# Reading a nanobody interface with a sigma-70 factor

A phenylalanine juts from a helix of the target, offering its flat, nonpolar ring to the binder. The target is a sigma-70 family RNA polymerase sigma factor from Oligella, possibly a single domain of it, and the binder is a 122-residue nanobody. All structures and binding effects described here are computed, and none has been measured.

Target sequence: MSYINARLEQWAEYVTKQNLVAIGSRRLRCGGMKLYRQEVEAERLTWVKRTHRAVLSLEPELRDVVQLRYLFAWKLQAICEYYGVVESTVSRRLEKARYLIADYFEEERAEV

Starting nanobody: EVQLVESGGGVVQPGRSLRLSCAASGFTFSDYRMHWVRQAPGKGLEWIGNIDSGGTTGYNPSLKSLVTISRDDSTNTLYLQMNSLRAEDTAIYYCARMPWGTDDYEDEGYYWGKGTLVTVSS

A model of the two together, with the target as the first chain:
Amino acid sequence: MSYINARLEQWAEYVTKQNLVAIGSRRLRCGGMKLYRQEVEAERLTWVKRTHRAVLSLEPELRDVVQLRYLFAWKLQAICEYYGVVESTVSRRLEKARYLIADYFEEERAEV
Amino acid sequence: EVQLVESGGGVVQPGRSLRLSCAASGFTFSDYRMHWVRQAPGKGLEWIGNIDSGGTTGYNPSLKSLVTISRDDSTNTLYLQMNSLRAEDTAIYYCARMPWGTDDYEDEGYYWGKGTLVTVSS
Repeated sequence: MSYINARLEQWAEYVTKQNLVAIGSRRLRCGGMKLYRQEVEAERLTWVKRTHRAVLSLEPELRDVVQLRYLFAWKLQAICEYYGVVESTVSRRLEKARYLIADYFEEERAEV
Repeated sequence: EVQLVESGGGVVQPGRSLRLSCAASGFTFSDYRMHWVRQAPGKGLEWIGNIDSGGTTGYNPSLKSLVTISRDDSTNTLYLQMNSLRAEDTAIYYCARMPWGTDDYEDEGYYWGKGTLVTVSS
């Protein structure tokens, strides 16, 4: 599920660097390179929004672990210490979360 | 509109203590879990801890002995007490509201303020 990992990293970067307010309201109209960047940013924002909904759809235990791992870049050991569990438990929670996020994307696409 | 405004940062000598404040507006502060996070120069965002609506705290294990989070719901203010400050505690400190645990938020947003800079330098 390497692409799910990349989606979560993009989501975390967006959430930490930007408030969710009004990024798309700025219009930059100039050379083709700037237009291409805006189109790439719009595509990234679409996936960030989809990923955001998918993360929030997770059961709280999984959602919190995803936030610690991706939003705050905690190592597995720190998450283990926080919950009082072994690394294999944290790894299984993260794997399940990524799997459920992939399912969410498939369900969201099918419901268009 | 949700607004969070941090204050209390500044230059402080190693070994000293500092208390940061976060003034909240635009939502019912007493209903929400609140977080403190920080970002050191050139580093990613580091979660410090949170406090729920009932006053129960959770902390980053690496910082637990150095920080205390508290809240005053009558003044809509979140606090971070930091003790025995070290140069590595130099960072911009943010208060934040985000989805967490079994908390039931109608608003799915992540919110934080502009931050307050703490510089620990001799």

Numbering runs sequentially along each chain rather than following an antibody scheme. In the starting model, binder framework residues Val37, Leu45 and Trp47 gather around that phenylalanine, target Phe72. The binder's third hypervariable loop, CDR3, spreads over the neighboring helical surface. Each mutant is built on the running best, initially this starting design.

## 1. Gly101 to Asn, Gly109 to Phe, Tyr110 to Leu

The binder's Gly101 backbone hydrogen-bonds to target Arg63 and Asp64, while Gly109 has no lasting contact. Tyr110 lies against target Trp11, Val15, His52, Gln67 and Leu71, and hydrogen-bonds to Gln67.

The combination is computed to be strongly unfavorable, and no reliable binding pose emerges. Losing the tyrosine ring or crowding the glycine sites could each be responsible.

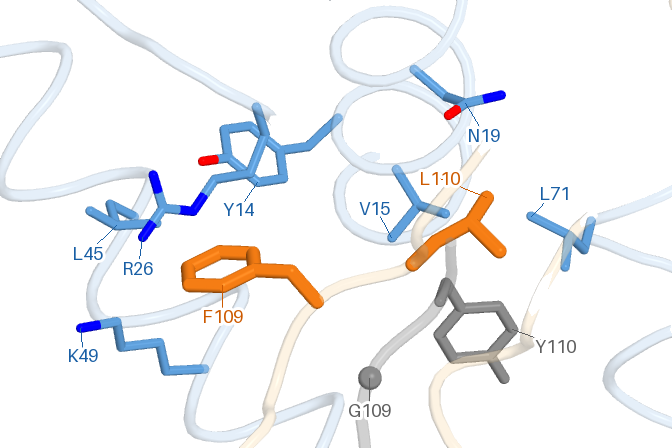
Tyr110 to Leu and Gly109 to Phe, with old side chains gray, new ones orange and target residues, including Val15 and Leu71, blue. These views use one predicted model apiece and draw its polar contacts as dashes; some don't hold up in repeat predictions, and the text doesn't count them.

## 2. Glu108 to Tyr, Gly109 to Asp

Binder Glu108 touches target Leu56 and makes a backbone hydrogen bond to target His52. Gly109 has no steady partner.

This pair is computed to be favorable and becomes the running best. Tyr108 rests on Leu56 without the backbone bond, and Asp109 grazes His52. Binder Trp112 gains a hydrogen bond to the target's Val15 backbone, while binder Trp100 and Tyr110 lose some packing. The benefit cannot be assigned to either mutation alone.

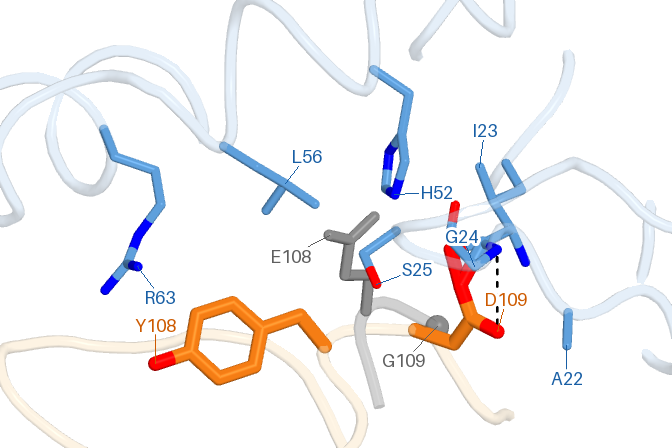
Glu108 to Tyr and Gly109 to Asp, with target His52, Leu56 and Arg63.

## 3. Pro99 to Leu, Tyr111 to Ala

Binder Pro99 nestles against target Leu56 and Arg63, its backbone hydrogen-bonded to target Gln67. Tyr111 makes no consistent contact.

The computed effect is strongly unfavorable, leaving the nanobody without a dependable placement. Proline restricts the backbone and may hold CDR3 in shape, although Tyr111 could also support the loop from within.

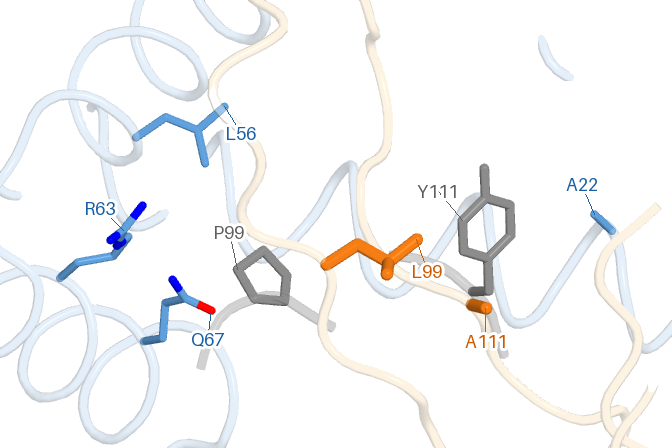
Pro99 to Leu and Tyr111 to Ala, with target Leu56, Arg63 and Gln67.

## 4. Tyr110 to Asp

In the running best, binder Tyr110 contacts target Trp11, Val15, His52 and Leu71 and hydrogen-bonds to Gln67.

This single mutation is computed to be highly unfavorable, and the binding pose becomes uncertain. Aspartate probably cannot fill the space or reach Gln67, and it would bring a charge into largely nonpolar surroundings.

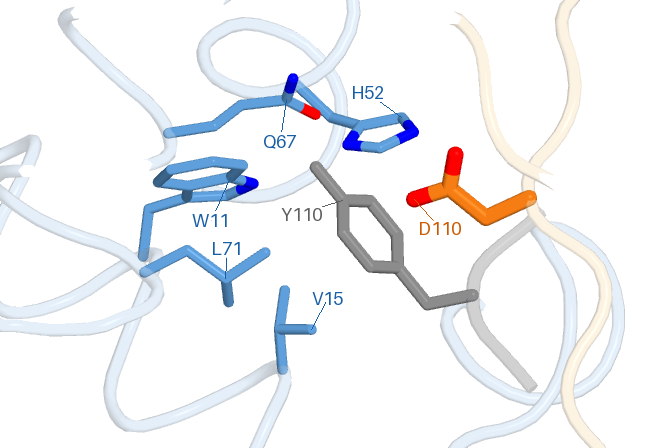
Tyr110 to Asp, with target Trp11, Val15, His52, Gln67 and Leu71.

## 5. Gly101 to Leu, Asp109 to Asn, Tyr110 to Met

Binder Gly101 bonds through its backbone to target Arg63 and Asp64, Asp109 skims target His52, and Tyr110 occupies the patch around target Trp11.

Together the mutations are computed to be strongly unfavorable, with no convincing complex. Methionine is nonpolar but lacks tyrosine's ring and hydroxyl, and leucine may obstruct the close approach that glycine allows.

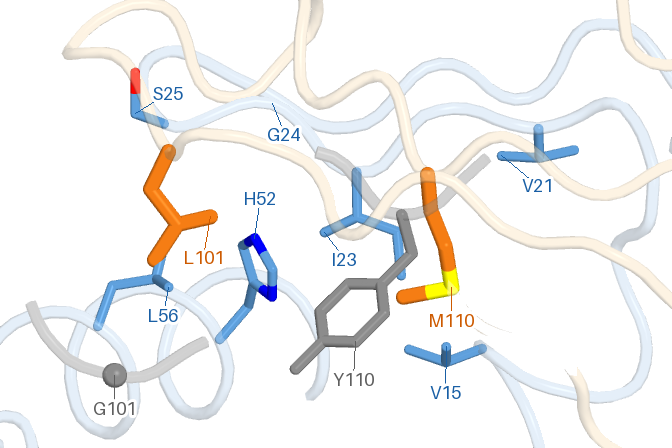
Tyr110 to Met and Gly101 to Leu, laid onto the running best's pose, with target Val15, His52 and Leu56.

## 6. Trp100 to Asp, Tyr108 to Leu, Tyr111 to Phe

Binder Trp100 leans on target Leu68, and Tyr108 on target Leu56. Tyr111 has no regular partner.

This mutant is computed to be very unfavorable and cannot be placed reliably. Exchanging a large aromatic group for a small acid beside a leucine is the likeliest cause, though that mutation is not isolated.

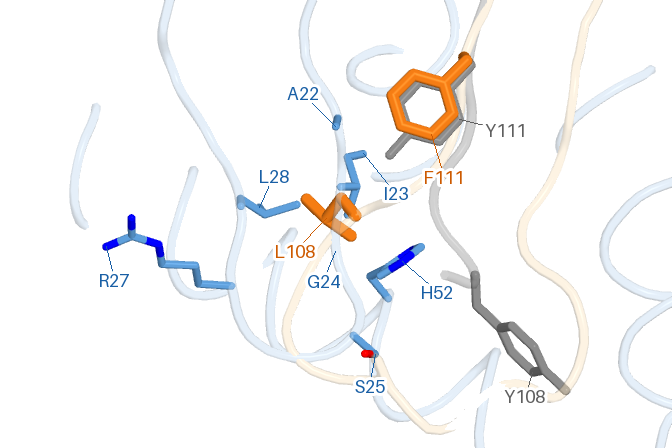
Tyr108 to Leu and Tyr111 to Phe, laid onto the running best's pose, with target Ile23, Leu28 and His52.

## 7. Gly58 to Asp, Tyr105 to Pro, Tyr108 to Thr

Neither Gly58, in the binder's CDR2 loop, nor Tyr105 steadily touches the target. Tyr108 lies against target Leu56.

The set is computed to be favorable, and all three mutations carry forward. Asp58 now presses against target Tyr82 and hydrogen-bonds to it, a plausible gain because a carboxylate pairs well with a phenolic hydroxyl. Thr108 gives up the Leu56 packing but restores the backbone bond to target His52, while Pro105 stays off the interface.

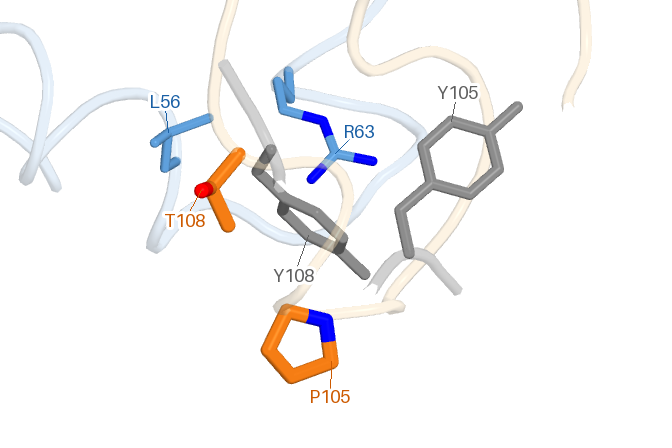
Tyr108 to Thr and Tyr105 to Pro, with target Leu56 and Arg63.

## 8. Pro99 to Leu, Thr108 to Gln

Binder Pro99 meets target Leu56, Arg63 and Gln67, and the Thr108 backbone bonds to target His52.

The result is computed to be strongly unfavorable, with no trustworthy pose. Both mutants carrying Leu99 behave this way, which casts suspicion on the loss of proline, although each includes another mutation.

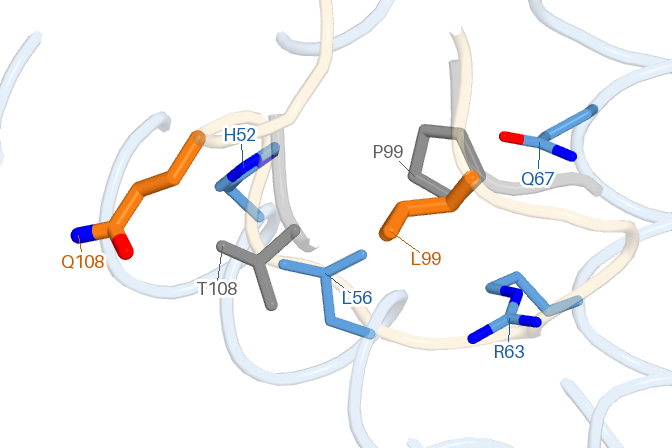
Thr108 to Gln and Pro99 to Leu, laid onto the running best's pose, with target His52, Leu56, Arg63 and Gln67.

## 9. Glu106 to Pro

Binder Glu106 sits in CDR3 without a persistent target contact.

Proline here is computed to be favorable and joins the running best. It makes no steady contact either, but binder Asp109 now hydrogen-bonds to target His52 in place of the Thr108 backbone. The effect seems indirect: consecutive prolines may stiffen the loop in a shape that suits the target.

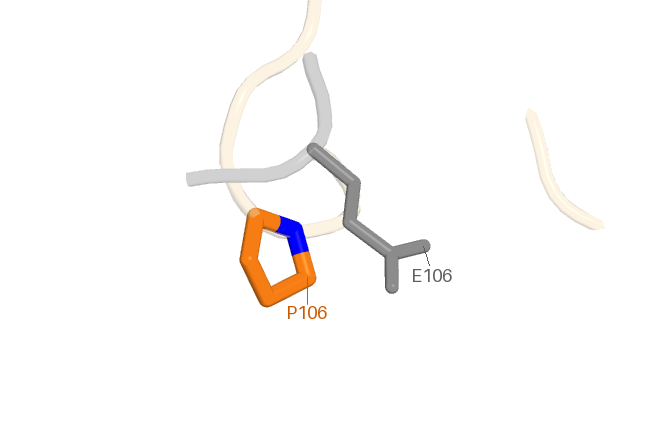
Glu106 to Pro, with the previous binder laid onto the new pose and no target residue close enough to draw.

## 10. Pro105 to Glu, Thr108 to Glu, Asp109 to Gly

Binder Pro105 lacks a steady partner, Thr108 brushes target Leu56, and Asp109 bonds to target His52.

These mutations are computed to be unfavorable. Glu108 makes a backbone bond to His52 and binder Trp100 reaches target Gln67, but Glu105 and Gly109 hold no contact. Losing the aspartate's bond, loosening the loop, or both may outweigh those additions.

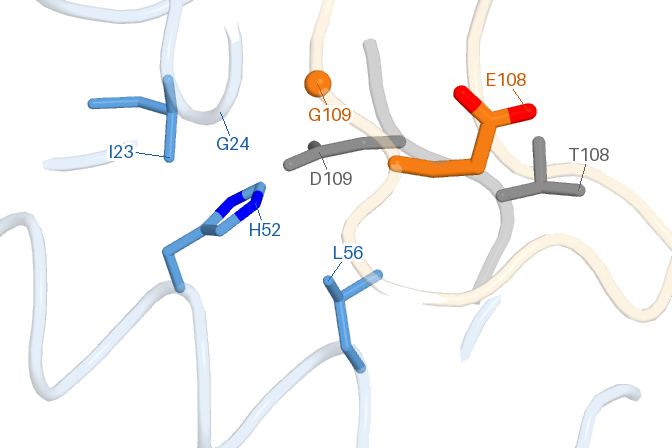
Asp109 to Gly and Thr108 to Glu, with target Ile23, Gly24, His52 and Leu56.

## 11. Met98 to Phe, Asp109 to Asn, Tyr110 to Leu

Binder Met98 touches target Phe72, and Asp109 bonds to target His52. Tyr110 contacts target Trp11, His52 and Leu71 while bonding to Gln67.

The computed outcome is strongly unfavorable. Phe98 touches both Phe72 and Gln67, and Asn109 keeps the His52 bond, but Leu110 reaches only His52. Losing the tyrosine's other contacts is the likely cost, consistent with every earlier replacement there.

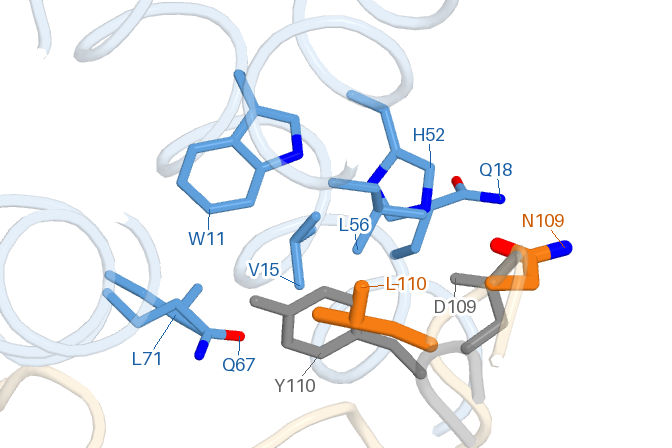
Tyr110 to Leu and Asp109 to Asn, with target Trp11, His52, Gln67 and Leu71.

## 12. Met98 to Glu

The flexible, nonpolar side chain of binder Met98 rests against target Phe72.

Glutamate is computed to be highly unfavorable, and no well-defined pose remains. Burying a carboxylate beside the ring would strip away its water with little compensation, which probably explains the result.

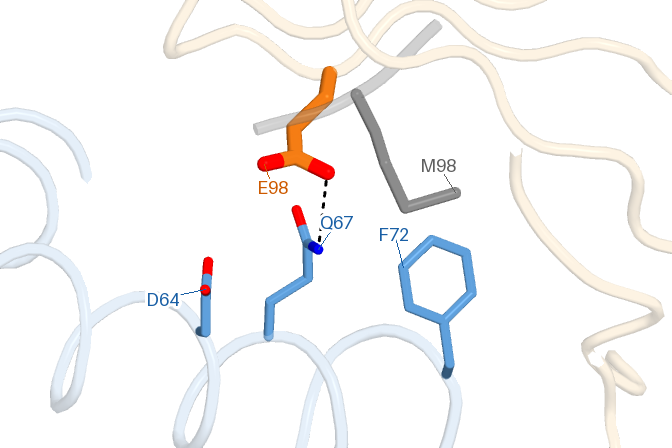
Met98 to Glu, with target Asp64, Gln67 and Phe72.

## 13. Tyr59 to Met

Binder Tyr59, in CDR2, makes only glancing contact with target Tyr82.

The mutation is computed to be roughly neutral, so the running best stands. Met59 is just as peripheral, and a new contact between binder Tyr94 and target Asn19 brings no evident benefit.

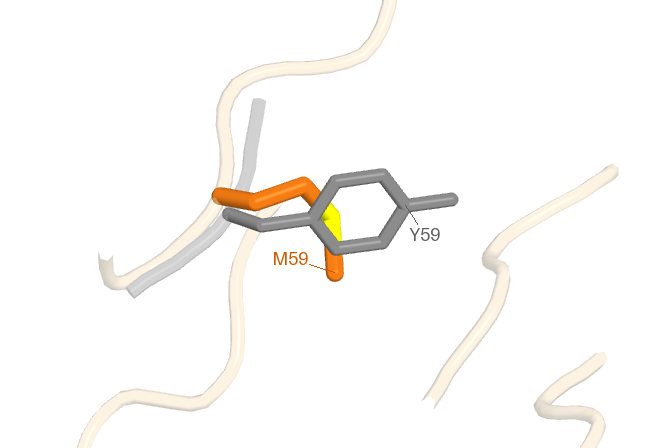
Tyr59 to Met, with no target residue near enough to draw.

## 14. Asp58 to Gly, Thr102 to Pro, Asp109 to Gly

Binder Asp58 and Asp109 hydrogen-bond to target Tyr82 and His52, respectively, and Thr102 sits against target Pro60.

This combination is computed to be unfavorable. Neither glycine holds a contact, and Pro102 only skims Pro60. The pose survives, suggesting that these interactions refine an interface anchored elsewhere.

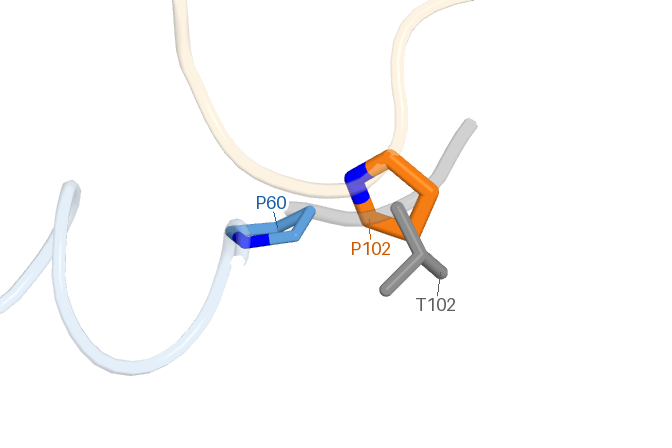
Thr102 to Pro, with target Pro60.

## 15. Asp58 to Gly, Pro106 to Ala, Thr108 to Glu

Binder Asp58 bonds to target Tyr82, Pro106 has no steady partner, and Thr108 grazes target Leu56.

The three together are computed to be unfavorable. Gly58 loses Tyr82, whereas Ala106 and Glu108 mirror their predecessors' contacts. The missing bond is the visible loss, but a more flexible loop may also contribute.

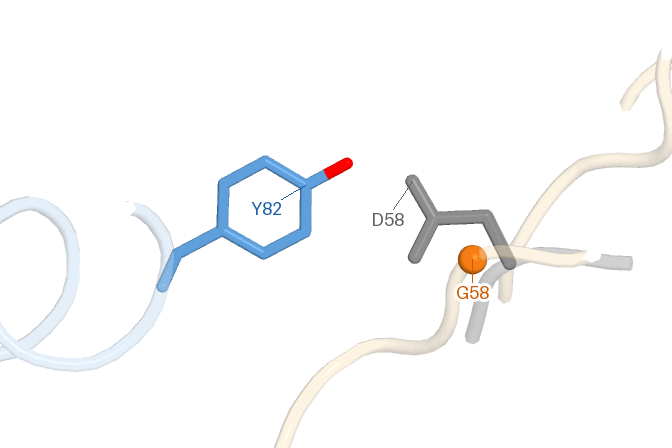
Asp58 to Gly, with target Tyr82.

## 16. Asp58 to Phe, Trp100 to Tyr

Binder Asp58 both touches and hydrogen-bonds to target Tyr82, while Trp100 lies on target Leu68.

The pair is computed to be strongly unfavorable. Phe58 scarcely reaches Tyr82. Tyr100 bonds to Tyr82 and touches target Asp64, but leaves Leu68. Its new hydrogen bond apparently cannot repay the interactions given up.

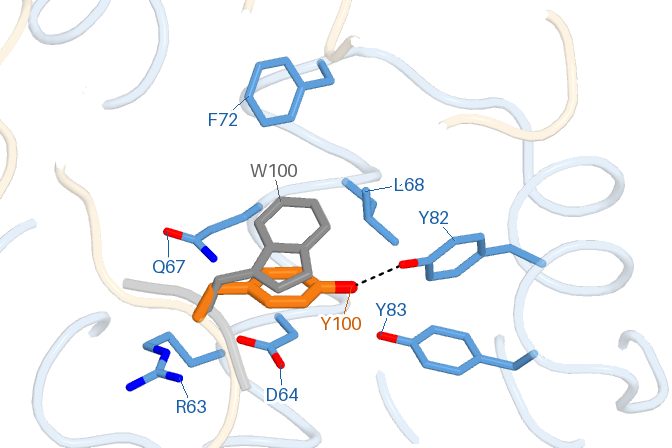
Trp100 to Tyr, with target Asp64, Leu68, Phe72 and Tyr82.

## 17. Thr102 to Phe

Binder Thr102 rests against target Pro60.

The computed effect is essentially neutral, and threonine stays. Phe102 keeps the same contact, while binder Trp100 adds contacts with target Gln67 and Tyr82. The position seems to have room for bulk without rewarding it.

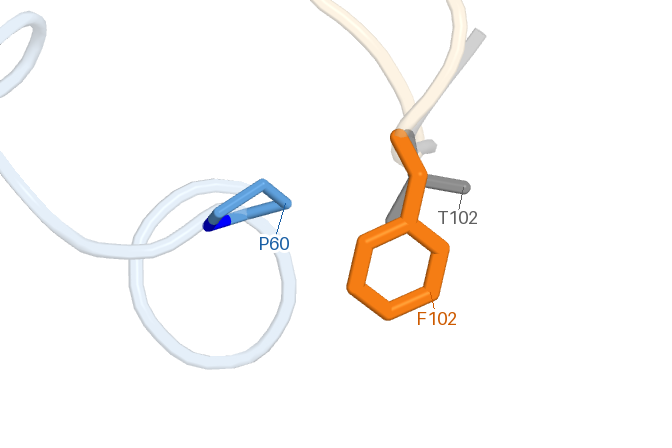
Thr102 to Phe, with target Pro60.

## The resulting design

The overall best is mutant 9, which carries Gly58 to Asp, Tyr105 to Pro, Glu106 to Pro, Glu108 to Thr and Gly109 to Asp. It is computed to be far more favorable than the start, with a confidently predicted interface.

Final nanobody: EVQLVESGGGVVQPGRSLRLSCAASGFTFSDYRMHWVRQAPGKGLEWIGNIDSGGTTDYNPSLKSLVTISRDDSTNTLYLQMNSLRAEDTAIYYCARMPWGTDDPPDTDYYWGKGTLVTVSS

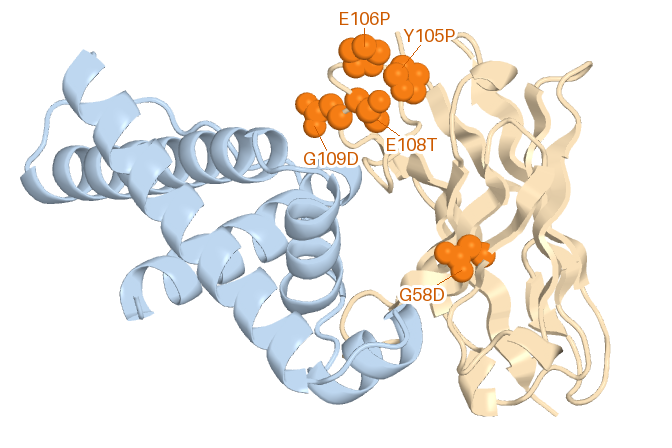
The final complex, with the target pale blue, the binder pale orange and side chains that differ from the start as orange spheres.

## What this target wants from a binder

The predictions favor a nonpolar cradle for target Phe72, formed by binder Met98 and the unmutated framework residues Val37, Leu45 and Trp47. They also favor tyrosine at binder position 110, whose ring covers target Trp11, His52 and Leu71 while it hydrogen-bonds to Gln67. Binder Pro99, Trp100 and Gly101 appear to supply loop shape, cover for target Leu68 and backbone hydrogen bonds, although their evidence comes from combined mutations.

Around this core, the predictions favor aspartates at binder positions 58 and 109, facing target Tyr82 and His52. Proline is favored at binder position 106 and possibly 105, while positions 59 and 102 tolerate methionine and phenylalanine, respectively. The changes to avoid, on these predictions, are acids at binder positions 98 and 110, loss of the Tyr110 ring, and disruption of the stretch from Pro99 to Gly101.